# Side-chain replacements in a nanobody against a transcobalamin-like domain

The surface this nanobody covers is built mostly from loops and neighbouring strands, with acidic, basic and nonpolar side chains lying close together. It belongs to a transcobalamin-like C-terminal domain-containing protein from Pirellulaceae. All structures and binding effects described here are computed, and none is measured.

Target sequence: MTNSMLWRRLFLAAACVFAANLASAQEPPKDGASVEKTVRLTIDYGDGVKKEFTAIPWKEKLTVFDALQAAAKHPRGVQFKHRGKDATVLVTAIDDLTNQSGGKNWLYEVNGTLGDRSCAVFEVQPGDTLLWKFANNR

Starting nanobody: DVQLQASGGGSVQAGGSLRLSCVASQNISSMFFMGWYRQVPGSQRERVALIVGEDTLYAGSVEGRFTISRDNAKNSIYLQMNNLKPEDSAVYYCRADKDDDYWGQGTQVTVSS

Co-folded model of the target and the binder:
């Protein structure tokens, strides 16, 4: 079998997060069989419609913002807008929904817990479930 | 500026079909997103269908009955509406986003029982 590790790294660099063949990169039974570290990302538009990215590649120091950027680079991904950098990043729009003064905004959760800092400084772990939701702030 | 021209509305009996068209004045491949929205009097405008990149999103109430598509050569998007129901009656608007948010004029769809 050809070495698929370079191909996987190229996908990571190209932000291809929906390799329908994450399973097809499977090698024969041998020491090369590894579980790819990933996070799950859901976009909840607040109207009953959701979009899921089930296997975003994880790497050391991956942030919530990095995961959203990875989703945005996929051909079937999202578009988003933001302002600021690092500790001041604020996501202001995902697709057709823009933050509303006094109304619904884009909020993120990690494993069901609402984020308490900029998404660009919140580091995530393999297996984490990330959610972006368009909702009123509680 | 992007100009959007929507057409194809009309009256139809329940169970019927209509095809809405929206022609853009600029290349649609450069849009961040394009979509169809609808509004009944006294209600907020709601998303019906959206194209973002190579993906599409549908309101739950129309999924399986409506299909959004695009034709880059004709600089157009379409909404094929099948198995229409009286609750689909509304003014339908096309929308595109690039640097600014652009709306077409509405086209009325009326579905009679």
């Amino acid at each position: 079998m050809t070495n698929s590790m370079l191909w996987r790294r190229l996908f990571l660099a190209a932000a291809c997060v929906f390799a329908a063949n994450l399973a097809s990169a499977q090698e024969p039974p041998k020491d090369g069989a590894s579980v790819e570290k990933t996070v799950r990302l859901t976009i909840d538009y607040g109207d009953g419609v959701k979009k899921e990215f089930t296997a975003i590649p994880w790497k050391e120091k991956l942030t919530v913002f990095d995961a959203l950027q990875a989703a945005a680079k996929h051909p079937r991904g999202v578009q988003f807008k933001h302002r600021g950098k690092d500790a001041t990043v604020l996501v202001t729009a995902i697709d057709d929904l823009t933050n509303q003064s006094g109304g619904k905004n884009w909020l993120y959760e990690v494993n069901g817990t609402l984020g308490d800092r900029s998404c660009a400084v919140f580091e995530v772990q393999p297996g984490d479930t990330l959610l972006w939701k368009f909702a009123n702030n509680r | 500026d992007v100009q959007l021209q929507a057409s194809g509305g009309g009256s139809v009996q329940a169970g019927g079909s209509l095809r809405l068209s929206c022609v853009a004045s600029q290349n649609i491949s450069s849009m961040f997103f394009m979509g169809w929205y609808r509004q009944v009097p006294g209600s907020q405008r709601e998303r019906v269908a959206l194209i973002v990149g190579e993906d599409t999103l549908y309101a739950g109430s129309v999924e399986g009955r409506f299909t959004i598509s695009r034709d880059n050569a004709k600089n157009s998007i379409y909404l094929q509406m099948n198995n229409l129901k009286p609750e689909d009656s509304a003014v339908y608007y096309c929308r595109a986003d690039k640097d600014d948010d652009y709306w077409g004029q509405g086209t009325q769809v009326t579905v009679s029982s």

Residues are numbered sequentially along each chain, without an antibody numbering scheme. Each round makes its replacements in the incumbent, the best binder so far, and is judged against it.

## 1. Positions 33 and 97

Changing phenylalanine 33 to tryptophan and aspartate 97 to tyrosine is predicted to impair binding severely. In the incumbent, Phe33 of CDR1 rests against the target's Asp95 and Asp96, while Asp97 of CDR3 forms a salt bridge with target Lys81. The variant cannot be placed reliably on the target. Added bulk or the lost charge pair could be responsible, and this round cannot separate them.

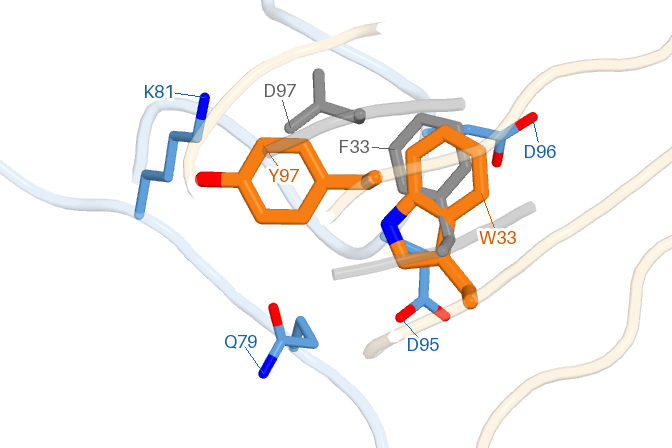
Phenylalanine 33 to tryptophan and aspartate 97 to tyrosine near target Lys81, Asp95 and Asp96, with old side chains gray, new ones orange and target residues blue. These views use one predicted model apiece and draw its polar contacts as dashes; the text counts only contacts that most of the models share.

## 2. Positions 55 and 98

Together, aspartate 55 to threonine and lysine 98 to arginine are predicted to impair binding sharply. Asp55 of CDR2 makes salt bridges with target Lys51 and Arg76, whereas Lys98 of CDR3 only grazes target Lys81. No dependable complex emerges. Neutralizing position 55 seems the likelier cause, although it is not tested alone here.

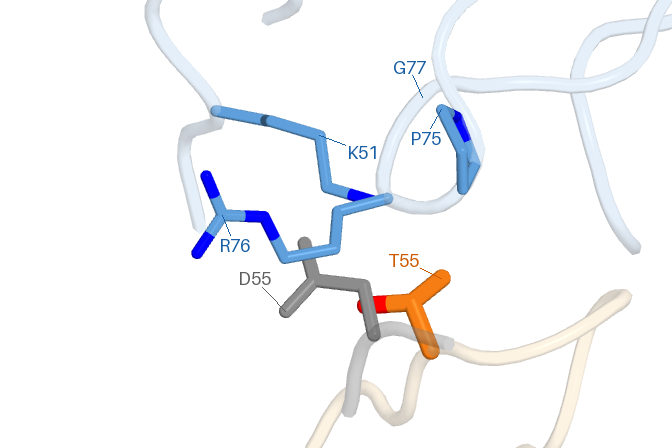
Aspartate 55 to threonine beside target Lys51 and Arg76.

## 3. Position 50

Leucine 50 to phenylalanine is predicted to impair binding greatly. This CDR2 leucine lies against target Asp96, which the binder's framework residues Tyr37 and Arg47 also hold. The variant's position on the target is uncertain, perhaps because a larger, rigid ring crowds that arrangement.

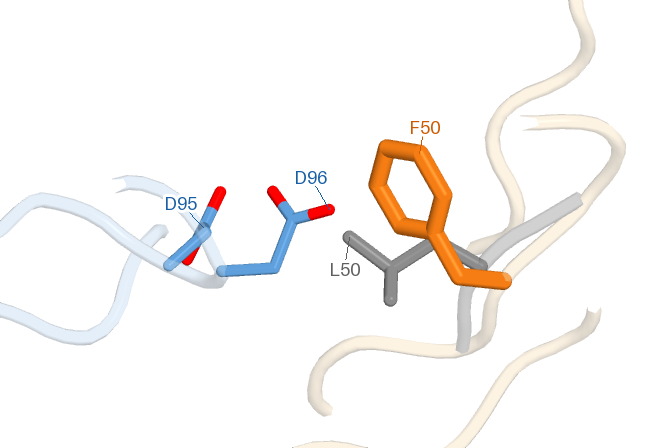
Leucine 50 to phenylalanine near target Asp95 and Asp96, with the variant laid onto the incumbent's pose.

## 4. Positions 32 and 57

The pair phenylalanine 32 to aspartate and leucine 57 to aspartate is predicted to impair binding heavily. Phe32 of CDR1 leans on target Lys81, and Leu57 of CDR2 covers target Tyr45 and Val49. The variant finds no convincing pose. A carboxylate is a poor match for the nonpolar patch under position 57, but either replacement may contribute.

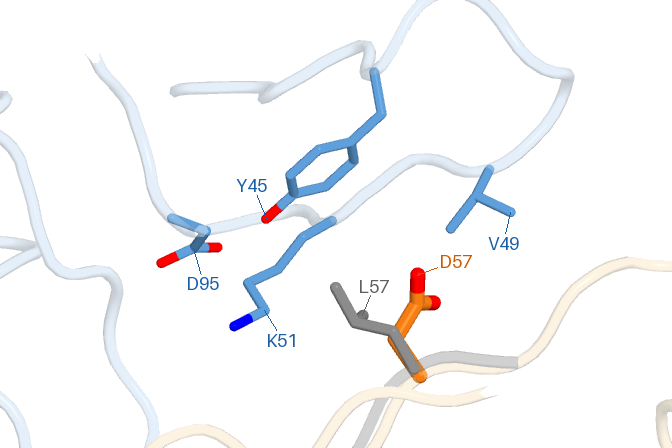
Leucine 57 to aspartate beside target Tyr45 and Val49, with the variant laid onto the incumbent's pose.

## 5. Position 98

Lysine 98 to aspartate leaves predicted binding essentially unchanged. Either side chain merely brushes target Lys81, probably too remotely for the charge reversal to matter. Elsewhere, binder Asp55 settles against target Lys51, and binder Arg95 loses its hydrogen bond to the backbone of target Asp96. The incumbent stays.

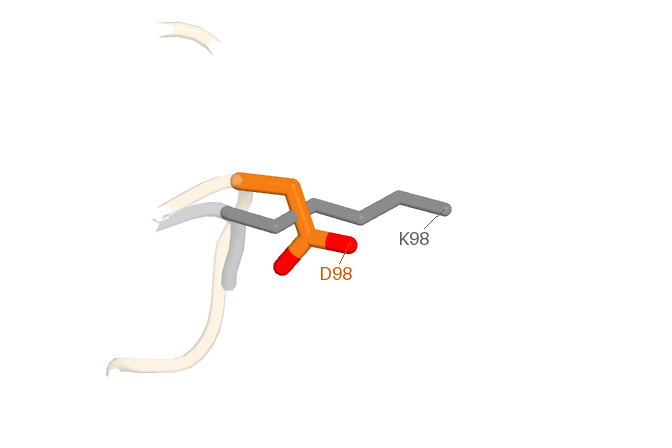
Lysine 98 to aspartate, with no target residue close enough to be drawn.

## 6. Position 33

Replacing phenylalanine 33 with asparagine is predicted to impair binding severely. The ring that lies across target Asp95 and Asp96 is gone, and no reliable pose remains. A small amide probably cannot supply the same broad packing surface, even though its partners would be polar.

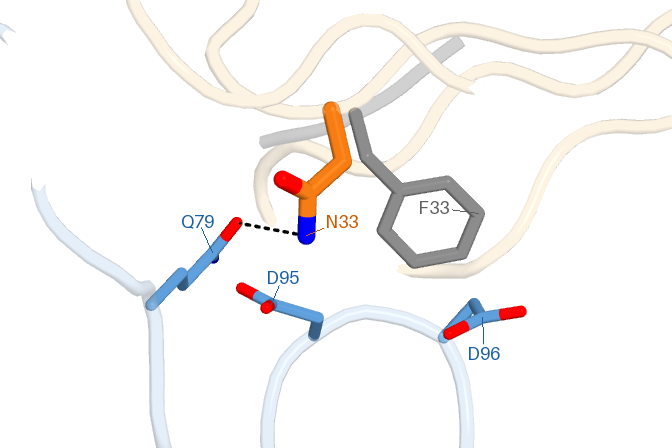
Phenylalanine 33 to asparagine near target Gln79, Asp95 and Asp96.

## 7. Position 32

Phenylalanine 32 to lysine is predicted to improve binding, and the variant becomes the incumbent. Where the ring touched target Lys81, a positive charge now sits close to that same lysine. Like charges ordinarily repel, so the contacts do not explain the gain.

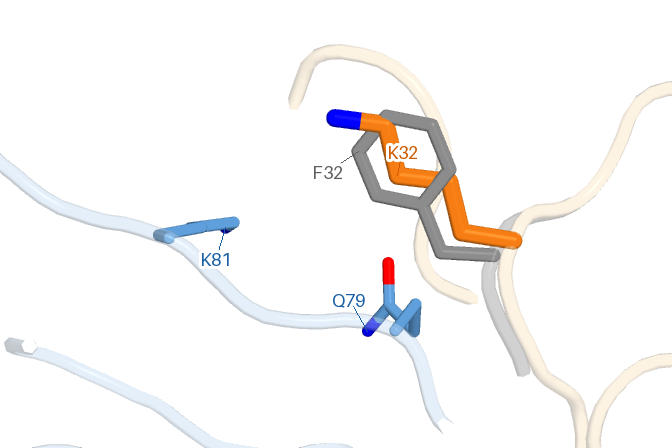
Phenylalanine 32 to lysine beside target Gln79 and Lys81.

## 8. Position 53

In CDR2, glycine 53 to asparagine is predicted to improve binding and is carried forward with Lys32. Glycine scarcely reaches target Pro75, whereas asparagine hydrogen-bonds to target Gln79 and the backbone of Gly77. The pose also shifts, with binder Val52 set against Gln79. An amide can both donate and accept hydrogen bonds, which plausibly suits this junction of loop and strand.

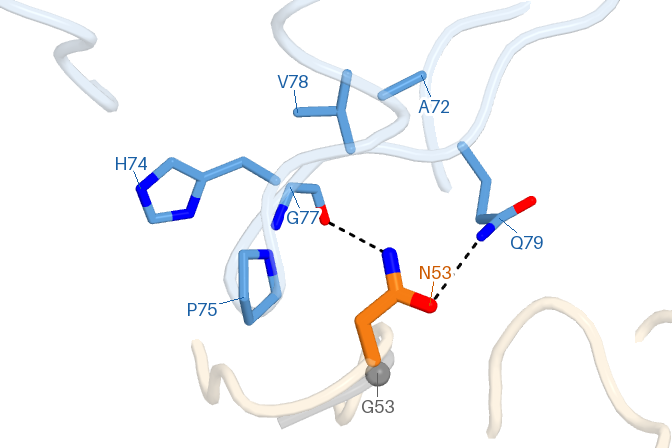
Glycine 53 to asparagine near target Pro75, Gly77 and Gln79.

## 9. Position 32

Predicted binding holds about level with lysine 32 to asparagine, so the lysine is retained. In the current pose it rests on target Gln79 and remains near Lys81, while asparagine makes only glancing contact with Gln79. Lost packing and relieved repulsion may offset each other, or both may be minor.

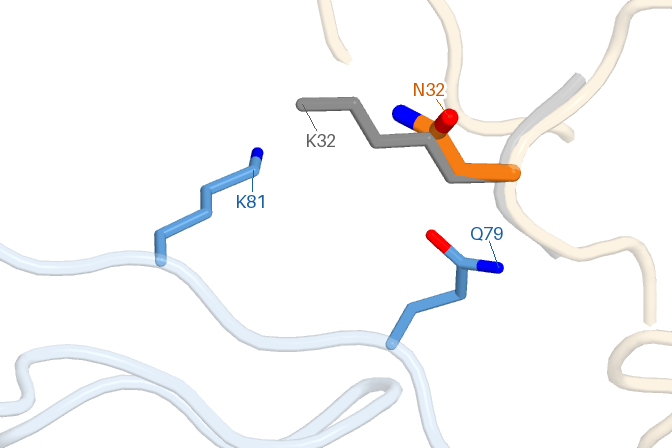
Lysine 32 to asparagine near target Gln79 and Lys81.

## 10. Position 53

Asparagine 53 to histidine makes little difference to predicted binding. Histidine gives up the hydrogen bond to the backbone of target Gly77, keeps the one to Gln79, and lays its ring against Pro75 and Gln79. The exchange appears roughly even, and Asn53 stays.

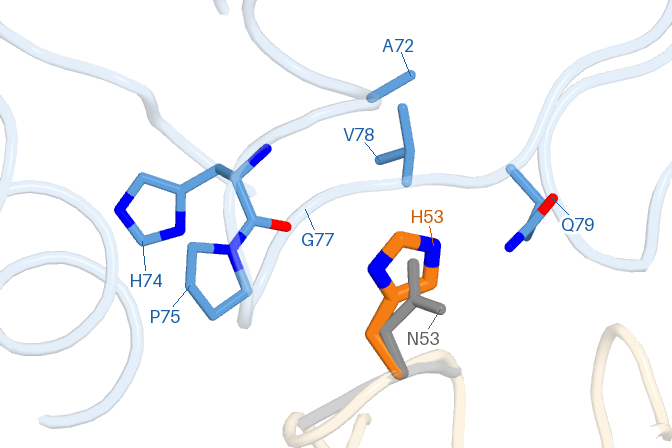
Asparagine 53 to histidine near target Pro75, Gly77 and Gln79, with the old binder laid onto the new pose.

## 11. Position 55

Aspartate 55 to glutamine is predicted to impair binding substantially. The aspartate nestles against target Lys51 and Arg76 and pairs with their charges. Glutamine still touches Lys51 but forms no salt bridge and loses contact with Arg76. This isolated change suggests that the basic patch needs a negative partner, consistent with round 2.

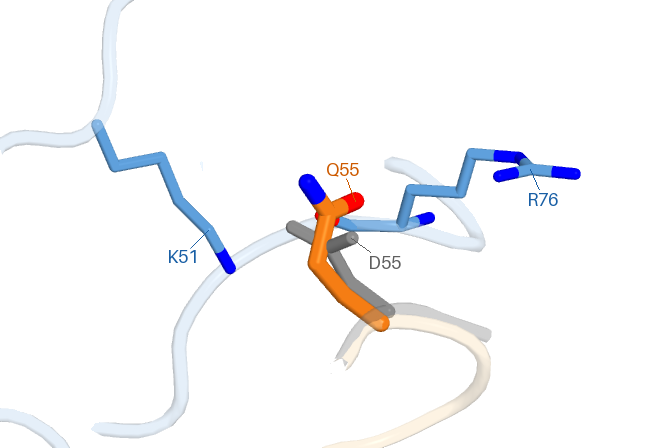
Aspartate 55 to glutamine beside target Lys51 and Arg76.

## 12. Positions 52 and 54

Combining valine 52 to asparagine with glutamate 54 to phenylalanine is predicted to impair binding sharply. In the incumbent's CDR2, Val52 fits against target Val78, Gln79 and Asp95, and Glu54 lies on target Pro75, joined to it by a hydrogen bond between backbones. The variant has no trustworthy placement. Polarity at 52 or bulk at 54 could disturb this closely fitted loop.

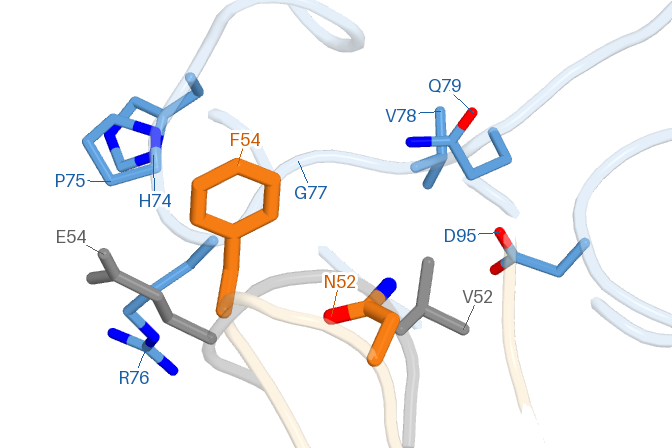
Valine 52 to asparagine and glutamate 54 to phenylalanine near target Pro75, Val78, Gln79 and Asp95, with the variant laid onto the incumbent's pose.

## 13. Position 33

With phenylalanine 33 to tyrosine, predicted binding is about the same, and the incumbent stands. Tyrosine covers target Asp95 and Asp96 as phenylalanine does, and its hydroxyl adds no evident bond. Set beside round 6, this suggests that the six-membered ring is the useful feature.

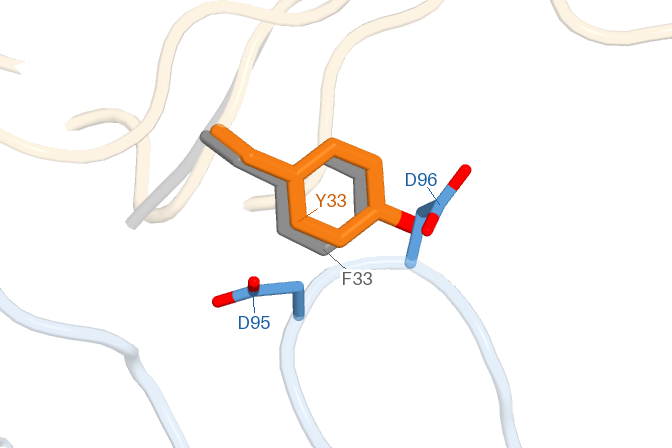
Phenylalanine 33 to tyrosine against target Asp95 and Asp96.

## 14. Positions 30 and 97

Serine 30 to aspartate together with aspartate 97 to tyrosine is predicted to improve binding, and both enter the incumbent. Position 30, in CDR1, has no persistent target contact in either form. At 97, a hydrogen bond to target Lys81 takes the place of the salt bridge. Neither replacement can be credited alone. That Tyr97 is tolerated here casts suspicion on Trp33 in round 1, although the surrounding sequence differs.

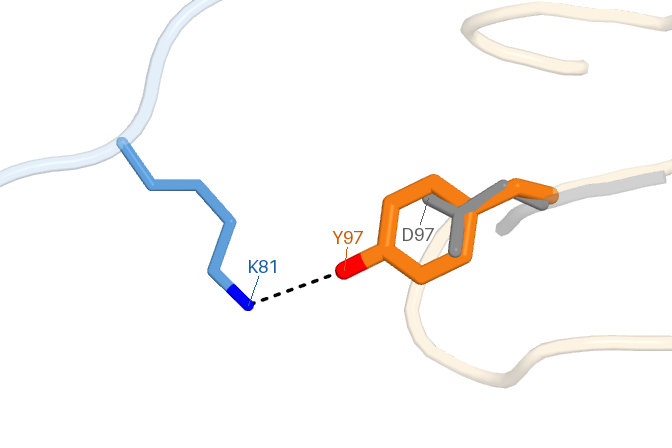
Aspartate 97 to tyrosine beside target Lys81, with the old binder laid onto the new pose.

## 15. Position 52

Valine 52 to glutamate is predicted to impair binding greatly. Valine's fit against target Val78, Gln79 and Asp95 gives way to an uncertain pose. A longer, charged side chain probably suits this space poorly and may repel Asp95. Round 12 is also consistent with a preference for a compact nonpolar residue.

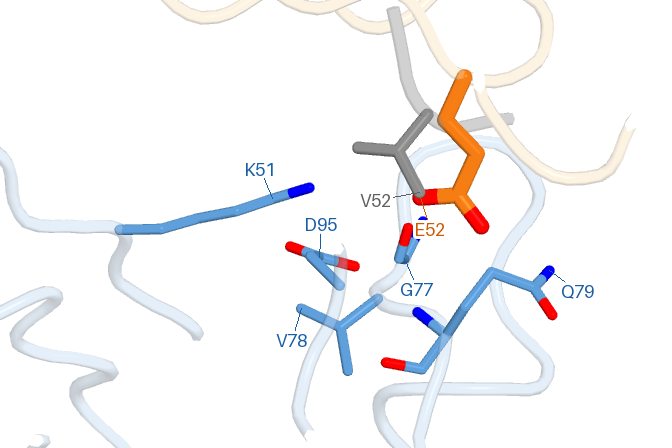
Valine 52 to glutamate near target Val78, Gln79 and Asp95, with the variant laid onto the incumbent's pose.

## 16. Position 57

Changing leucine 57 to serine is predicted to impair binding severely. Leucine covers target Tyr45 and Val49, and without it the binder cannot be docked with confidence. Serine is probably too small and polar for that patch, and the loss with aspartate in round 4 fits the same reading.

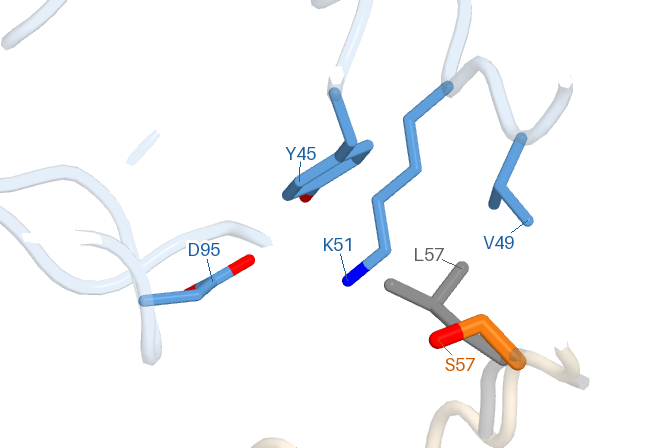
Leucine 57 to serine beside target Tyr45 and Val49.

## The resulting design

The best design is that of round 14, which differs from the start by Asp30, Lys32, Asn53 and Tyr97. It is predicted to bind far better than the starting nanobody, with moderate confidence in the modelled interface.

Final nanobody: DVQLQASGGGSVQAGGSLRLSCVASQNISDMKFMGWYRQVPGSQRERVALIVNEDTLYAGSVEGRFTISRDNAKNSIYLQMNNLKPEDSAVYYCRAYKDDDYWGQGTQVTVSS

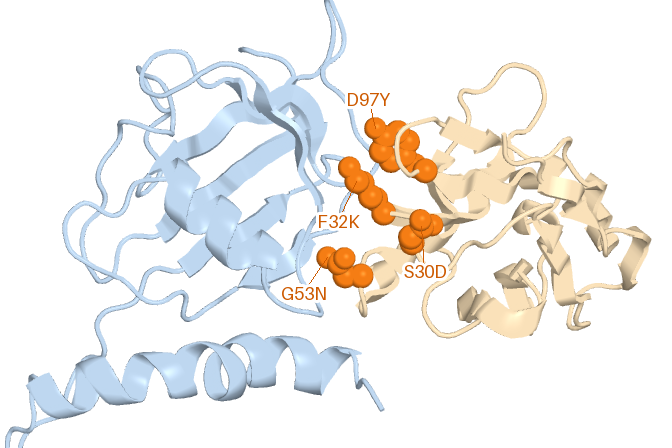
The final complex, with the target pale blue, the binder pale orange and the side chains that differ from the start as orange spheres.

## What the target asks of a binder

The predictions favor an interface carried largely by the binder's CDR2. They support an acidic residue at 55 facing target Lys51 and Arg76, a compact nonpolar one at 52 against Val78, Gln79 and Asp95, and leucine at 57 over Tyr45 and Val49. At 53 they prefer a side chain that hydrogen-bonds to target Gln79, with asparagine and histidine about equal.

Around target Asp95 and Asp96, the predictions favor phenylalanine or tyrosine at binder position 33 and leucine at 50. The binder's Tyr37, Arg47 and Arg95 also engage Asp96 but are not varied. Near target Lys81 there is more latitude: binder position 32 takes lysine or asparagine, 98 takes either charge, and 97 accepts tyrosine, at least alongside Asp30.

The changes to avoid, according to the predictions, are neutralizing position 55, placing polar or charged groups at 52 or 57, putting a bulky ring at 50, and removing the ring at 33.